Engineer: A lone histidine stands out in this largely hydrophobic site on a Nudix hydrolase domain-containing protein from the Microgenomates group.

The target sequence is MILGSVLHIDAIGEKDLAVIPRKDLFDGEYWSGMRKMKEDVLLKLLSHYMIFRDRTEELEKDESLKQIIPYFLIKKDGKYLTARRKNTGGETRLHGGRLIGFGGHLRAEDIKGTMAEWLKREFDEEIETKTILGISFLGIVNHDGEEDRGVGKVHMGLVFEIEVEGKTIIKEIDKFEKEEFLPLKSLEKKKSEMEQWSKLVLEFLIDN

The starting binder, a 76-residue minibinder, is MSSEEDEEKEELLERMEEEAIEFLEFMDGTDDEEAVKEKFEKIKKKLGLTPGQGYLFFLVLLIEYNKFLRLRRRRR

The predicted pose of the binder on its target:
């Protein structure tokens, strides 16, 4: 449960978690990396095969089901928002890693309130309306093809890139530190500090 | 296999897409954060969404928002 808690910062989805059977996703394949996917392919895949399960000990061990986690990259002026997780307790490995993506099990308040409130704030204020220039689905990040997969065996990430303009702030100061926007070249130098999904996503961004 | 289940899933997705567009237009037309929150909850009830289906709707909103932004830029 501890490693899964990093990817599930809030309790949204503690009941009726969205999952997809591995057999319907990639023919049951185990793999590590990030794969490009188009938006219409994603929506059809999810509409046909996504199912819902309560979060249980059984689910956290069931490799036949992948928990669906939106993973947001925030881009401004060609640079990506990056931060380091604060060490707030006994899980040093989970709380000390650098990331460029923010997991979708974040509560709406972790992303500036409910999804509706977040979209409204960014849309209505002239600066916030101008701060969302585009939202792109890039593909799926997955990490269960290696022995060090940990919770990756039951998770998969939907990688979205949100392009912003103007002031953009992470409101989760109790969970993150050293927030900054960095270009890919600078992020590449910090790859060894990164959590696994962030490493895989960064590699994808550099190669594409 | 079951074509009835597939049709129901596709119909729900189509309804989500329609409601997402309506929601985005509503959100664009007001400064009232509480009204936006109430509208979002009303749509979830209208569609009969489980919490998990709320995730799908959230994803639909993200995708439709990008289209909405493109349309706004064209109109200026």
């Amino acid at each position: 449960m501890i490693l899964g808690s990093v990817l599930h910062i809030d309790a949204i989805g503690e009941k009726d978690l969205a999952v997809i059977p591995r057999k319907d996703l990639f023919d049951g394949e185990y793999w590590s990396g990030m794969r490009k996917m188009k938006e219409d392919v994603l929506l059809k895949l999810l509409s046909h095969y996504m199912i819902f399960r309560d979060r249980t000990e059984e689910l956290e061990k069931d490799e036949s089901l992948k928990q669906i986690i939106p993973y947001f990259l925030i881009k401004k002026d060609g640079k990506y928002l990056t931060a380091r997780r604060k060490n707030t307790g006994g899980e040093t490995r989970l709380h000390g890693g650098r990331l460029i993506g923010f997991g979708g099990h974040l509560r709406a308040e972790d992303i500036k309130g409910t999804m509706a409130e977040w979209l409204k704030r960014e849309f209505d204020e002239e600066i916030e309306t101008k701060t969302i220039l585009g939202i792109s689905f890039l593909g799926i990040v997955n990490h269960d093809g290696e022995e060090d997969r940990g919770v990756g065996k039951v998770h998969m990430g939907l990688v979205f890139e949100i392009e912003v303009e103007g002031k953009t702030i992470i409101k989760e100061i109790d969970k993150f530190e050293k927030e900054e926007f960095l270009p890919l070249k600078s992020l590449e130098k910090k790859k060894s500090e990164m959590e696994q999904w962030s490493k895989l996503v960064l590699e994808f961004l550099i190669d594409n | 296999m079951s074509s009835e289940e597939d049709e129901e899933k596709e119909e729900l997705l189509e309804r989500m897409e329609e409601e997402a567009i309506e929601f985005l237009e509503f959100m664009d037309g007001t400064d009232d954060e509480e009204a936006v929150k109430e509208k979002f909850e009303k749509i979830k009830k209208k569609l009969g969404l489980t919490p998990g289906q709320g995730y799908l709707f959230f994803l639909v909103l993200l995708i439709e928002y990008n289209k909405f932004l493109r349309l706004r830029r064209r109109r200026r």

How does it sit?

Analyst: Binder helix 1 lies against that histidine, the target's H48, while helices 2 and 3 cover nonpolar side chains. Every structure and outcome here is computed, so even plausible effects remain predictions.

Engineer: What do the binder mutations F40->L and T50->V do?

Analyst: The mutant ranks lower, and the model cannot place it reliably. In helix 2, F40 lies against target M115 and A116, while loop residue T50 has no stable partner. Losing the ring may matter, but either mutation could be responsible.

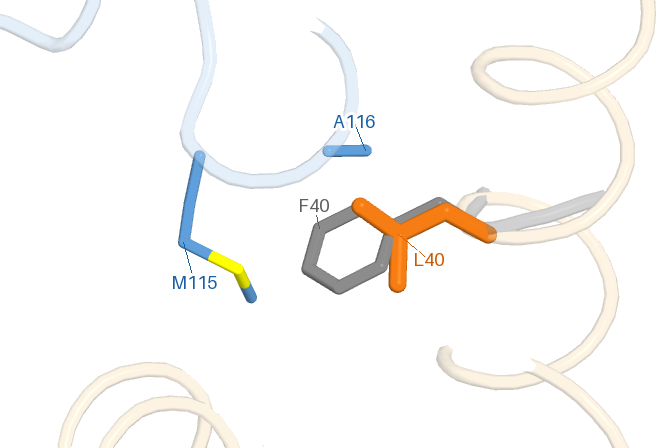
F40->L, overlaid on the earlier pose near target M115 and A116, with the old side chain gray, the new orange and target residues blue. Throughout, dashed lines are the polar contacts of just the one model drawn; the text counts only contacts that most of the models share.

Engineer: And E7->I with E10->D, in helix 1?

Analyst: This pair is expected to enhance affinity and becomes the parent sequence. The shorter D10 keeps the hydrogen bond to target H48 and adds a salt bridge to target K44, plausibly offsetting one lost between binder K37 and target E117. Neither residue at position 7 makes steady contact.

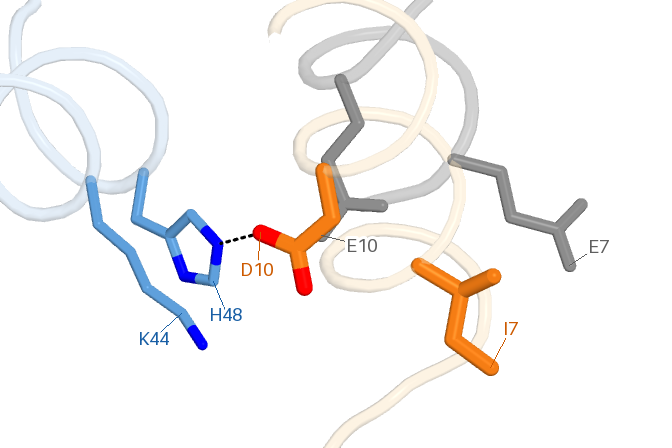
E10->D and E7->I, with target K44 and H48.

Engineer: What about K9->V in helix 1 and L59->V in helix 3?

Analyst: That mutant is a far poorer predicted binder. K9 hydrogen-bonds to the target's H48 backbone, whereas V9 just rests on target S47, and binder D6 and D10 lose their H48 contacts too. V59 keeps target L158 but loses F160. Both valines may be too short.

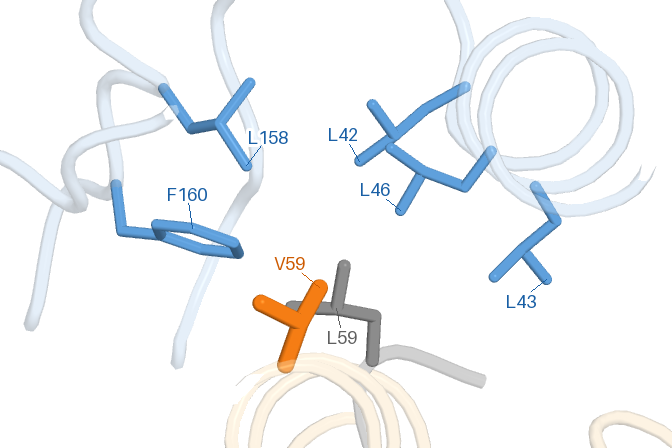
L59->V among target L42, L43, L46, L158 and F160.

Engineer: Suppose we combine D10->G, E17->D and V36->I.

Analyst: It ranks far lower. Glycine gives up the bonds to target K44 and H48 and may loosen helix 1. Further along, D17 loses a faint touch on target L43. The binder shifts, and I36 in helix 2 lacks valine's contact with target V6.

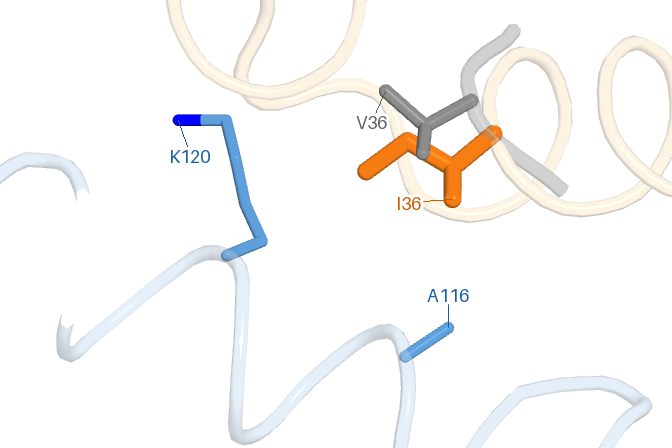
V36->I near target A116 and K120, with the old binder overlaid on the new pose.

Engineer: How about F58->L and I63->L, in helix 3?

Analyst: Predicted affinity is about unchanged, so the parent sequence stays. In a shifted pose, position 58 trades target L7 and M115 for a patch including L106, I111 and W118. L63 adds target F160 to E39 and L43, but binder L62 loses target F72. The exchanges may cancel.

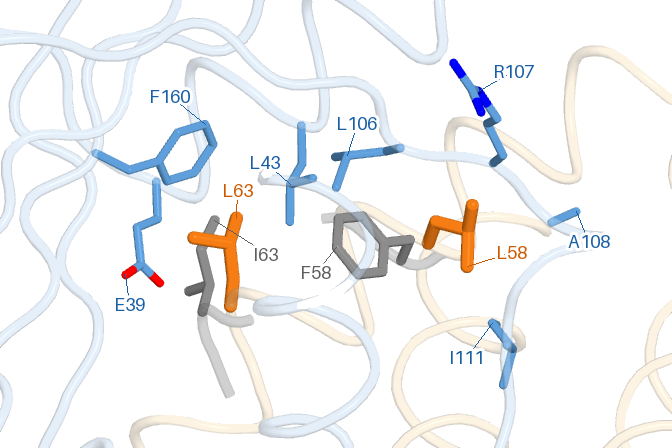
F58->L and I63->L, with target E39, L43, L106, I111 and F160.

Engineer: And D10->N, together with F40->E and K44->E in helix 2?

Analyst: The mutant is less likely to bind, by the model. Neutral N10 still bonds to target H48 but forfeits the salt bridge. E40 leaves target V6 for the A116 backbone, and E44 loses a marginal touch on target H8. Swapping a ring for a charge near nonpolar surface may add to the cost.

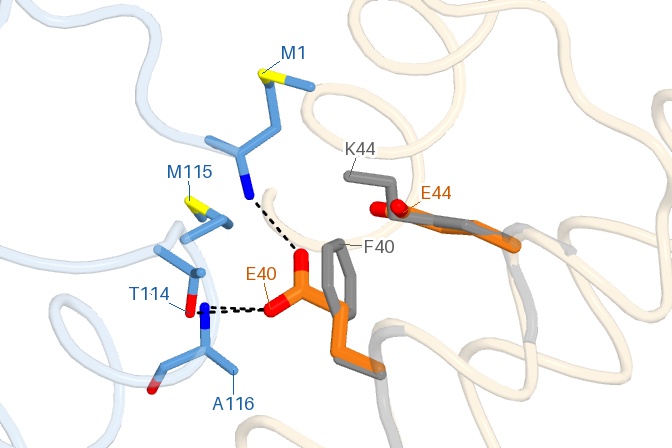
F40->E and K44->E near target M1, T114, M115 and A116, with the old binder overlaid on the new pose.

Engineer: What comes of V36->A and L61->G?

Analyst: They are expected to reduce affinity. A36 loses target V6 as the pose moves. L61 has no steady target contact to lose, though glycine could destabilize helix 3.

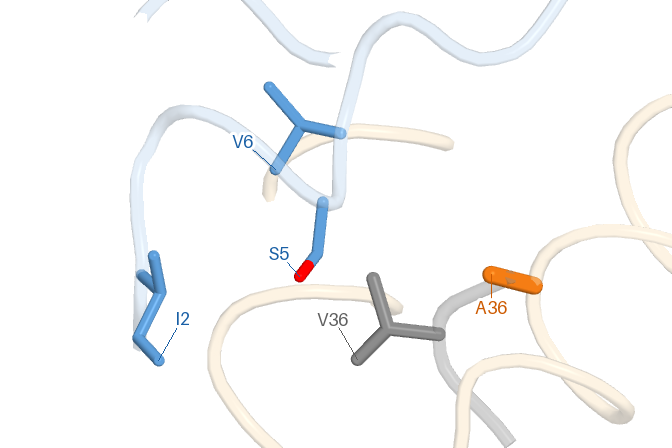
V36->A beside target I2, S5 and V6.

Engineer: What about G52->E and L62->I, in helix 3?

Analyst: This one ranks lower. E52 meets target F52, which glycine only grazes, but brings a charge to an oily surface. I62 trades target F72 and F160 for I135, suggesting that leucine's shape suits those rings better.

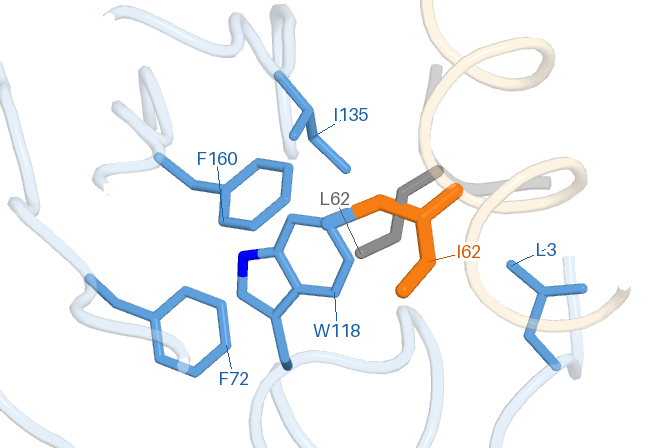
L62->I among target L3, F72, W118, I135 and F160.

Engineer: And L56->I with I63->L, in the same helix?

Analyst: The result is a poorer predicted binder. I56 adds target L46 and M50 to S47, and L63 again adds F160, so the contacts don't explain the decline.

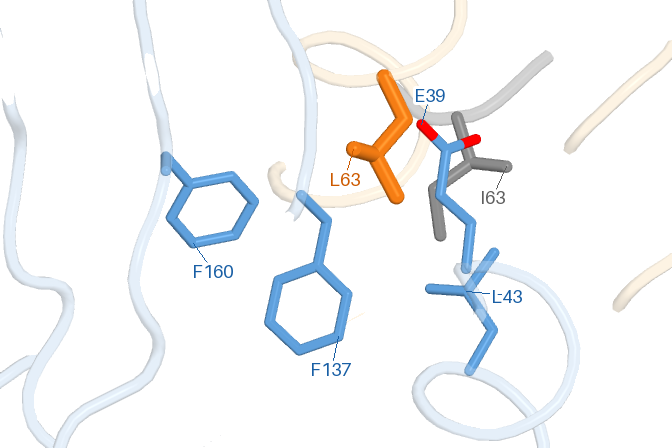
I63->L with target E39, L43, F137 and F160.

Engineer: How do K37->R, G52->V and I63->T fare?

Analyst: Together they rank higher and give the new parent sequence. V52 nestles against target M50, I51 and F52, a nonpolar match that may drive the gain. The smaller, polar T63 retains target E39 and L43, while R37 in helix 2 only brushes target T114.

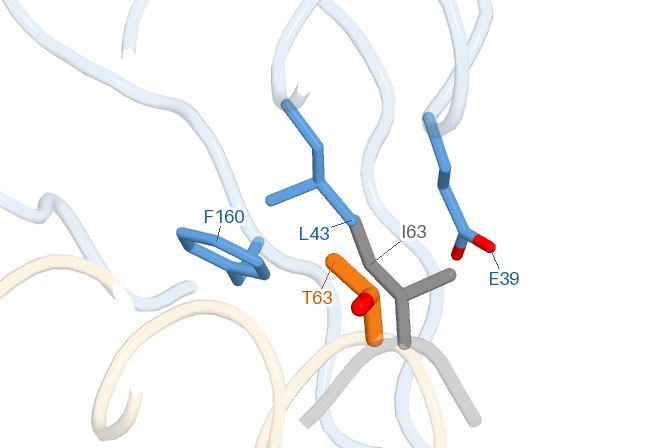
I63->T with target E39, L43 and F160.

Engineer: What of D6->Q and L24->Y, in helix 1?

Analyst: This mutant is more likely to bind, by the model, and both mutations carry forward. Q6 leans on target H48 as aspartate does, and Y24 has no steady partner in this mutant. The benefit may be indirect: the pose shifts, and binder Y65 gains a hydrogen bond to the target's I132 backbone.

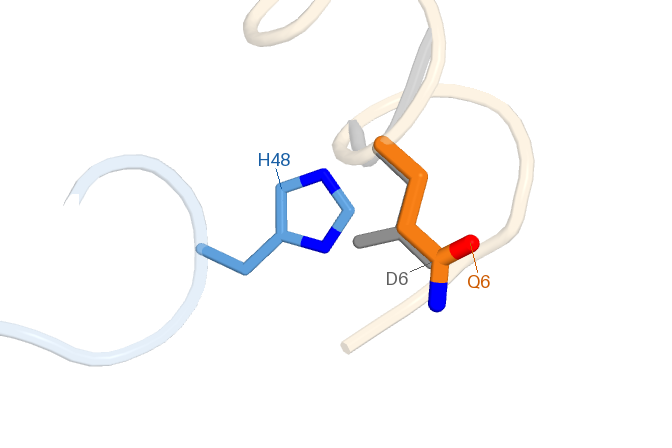
D6->Q beside target H48.

Engineer: And G54->V with L59->I, in helix 3?

Analyst: They make a better predicted binder, which becomes the parent sequence. I59 moves from target L158 to L43 and L46, while binder T63 lets go of L43. Isoleucine branches like the valine tried earlier, but its extra carbon may give useful reach. V54 finds no steady partner, though replacing glycine could firm the helix.

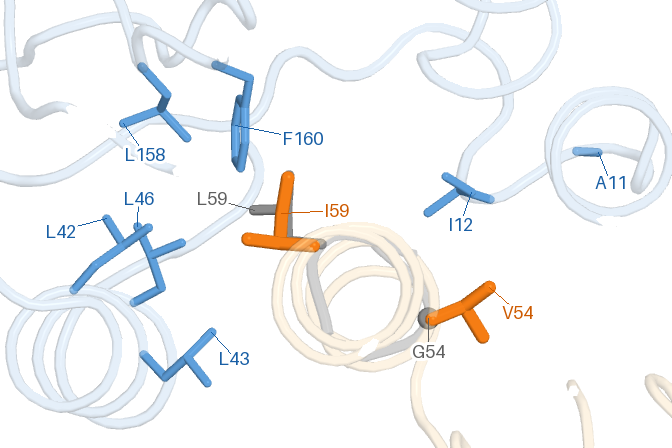
L59->I and G54->V, with target I12, L43, L46, L158 and F160.

Engineer: What happens with F23->L, Y55->F and L69->K?

Analyst: The combination is expected to reduce affinity. In helix 1, L23 loses the ring's contacts with target V6 and I9. In helix 3, F55 keeps target A18, M50 and F52 but swaps I12 and M115 for L106 as the pose shifts. Position 69 stays peripheral, so the other two look likelier causes.

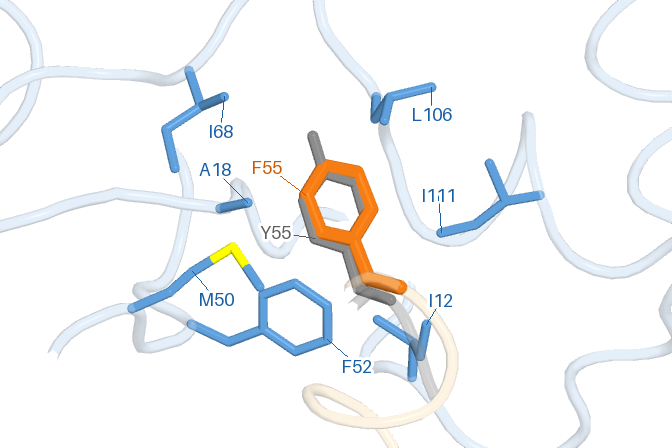
Y55->F among target I12, A18, M50, F52 and L106.

Engineer: And Y55->R with L62->F?

Analyst: That mutant is far less likely to bind, by the model. Charged R55 holds none of tyrosine's hydrophobic partners. The binder moves, and the bulkier F62 leaves target F72 and F160 for M115 and W118. Both anchors seem to be displaced.

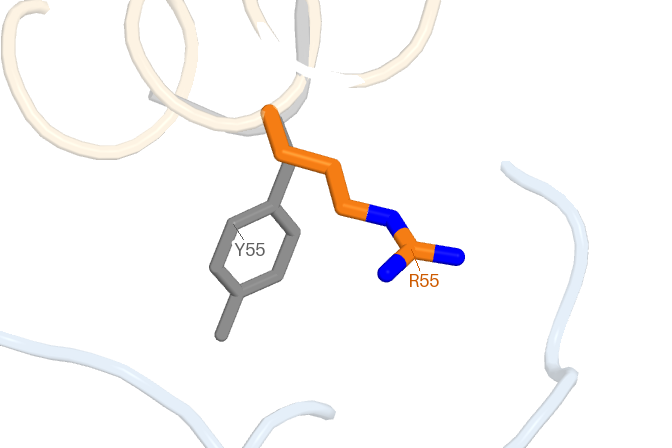
Y55->R, with the old binder overlaid on the new pose and no target residue near enough to draw.

Engineer: What about K9->E and V54->S?

Analyst: It ranks lower. In a shifted pose, E9 hydrogen-bonds to target S47 but loses H48, and S54 just skims target I111. As with valine at position 9, losing lysine's hold on the histidine may be costly.

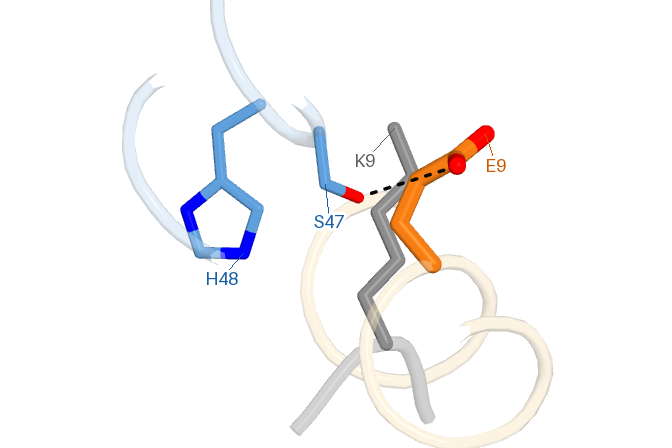
K9->E beside target S47 and H48.

Engineer: Which design comes out best?

Analyst: The one carrying D6->Q, E7->I, E10->D, L24->Y, K37->R, G52->V, G54->V, L59->I and I63->T. It ranks far higher than the start, with a confidently predicted interface.

Its sequence is MSSEEQIEKDELLERMEEEAIEFYEFMDGTDDEEAVREKFEKIKKKLGLTPVQVYLFFIVLLTEYNKFLRLRRRRR

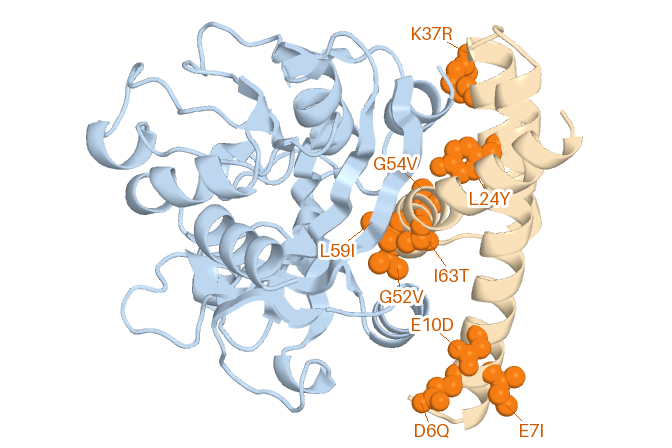
The final complex, with the target pale blue, the binder pale orange and side chains that differ from the start as orange spheres.

Engineer: So what does this target want?

Analyst: The predictions favor polar partners for target H48: lysine at binder position 9 and aspartate at 10. Elsewhere they favor fitted nonpolar side chains: V52 and the aromatic Y55 around target M50 and F52, I59 against target L43 and L46, and L62 against target F72 and F160. Binder F23 and F40 supply rings near target I9, while binder Y65 and N66 hydrogen-bond to the target backbone at I132 and I135.

They disfavor charges at binder positions 40, 52 and 55, new glycines within helices, and replacing K9 or L62. Since the mutations all come in groups, each single preference is an inference.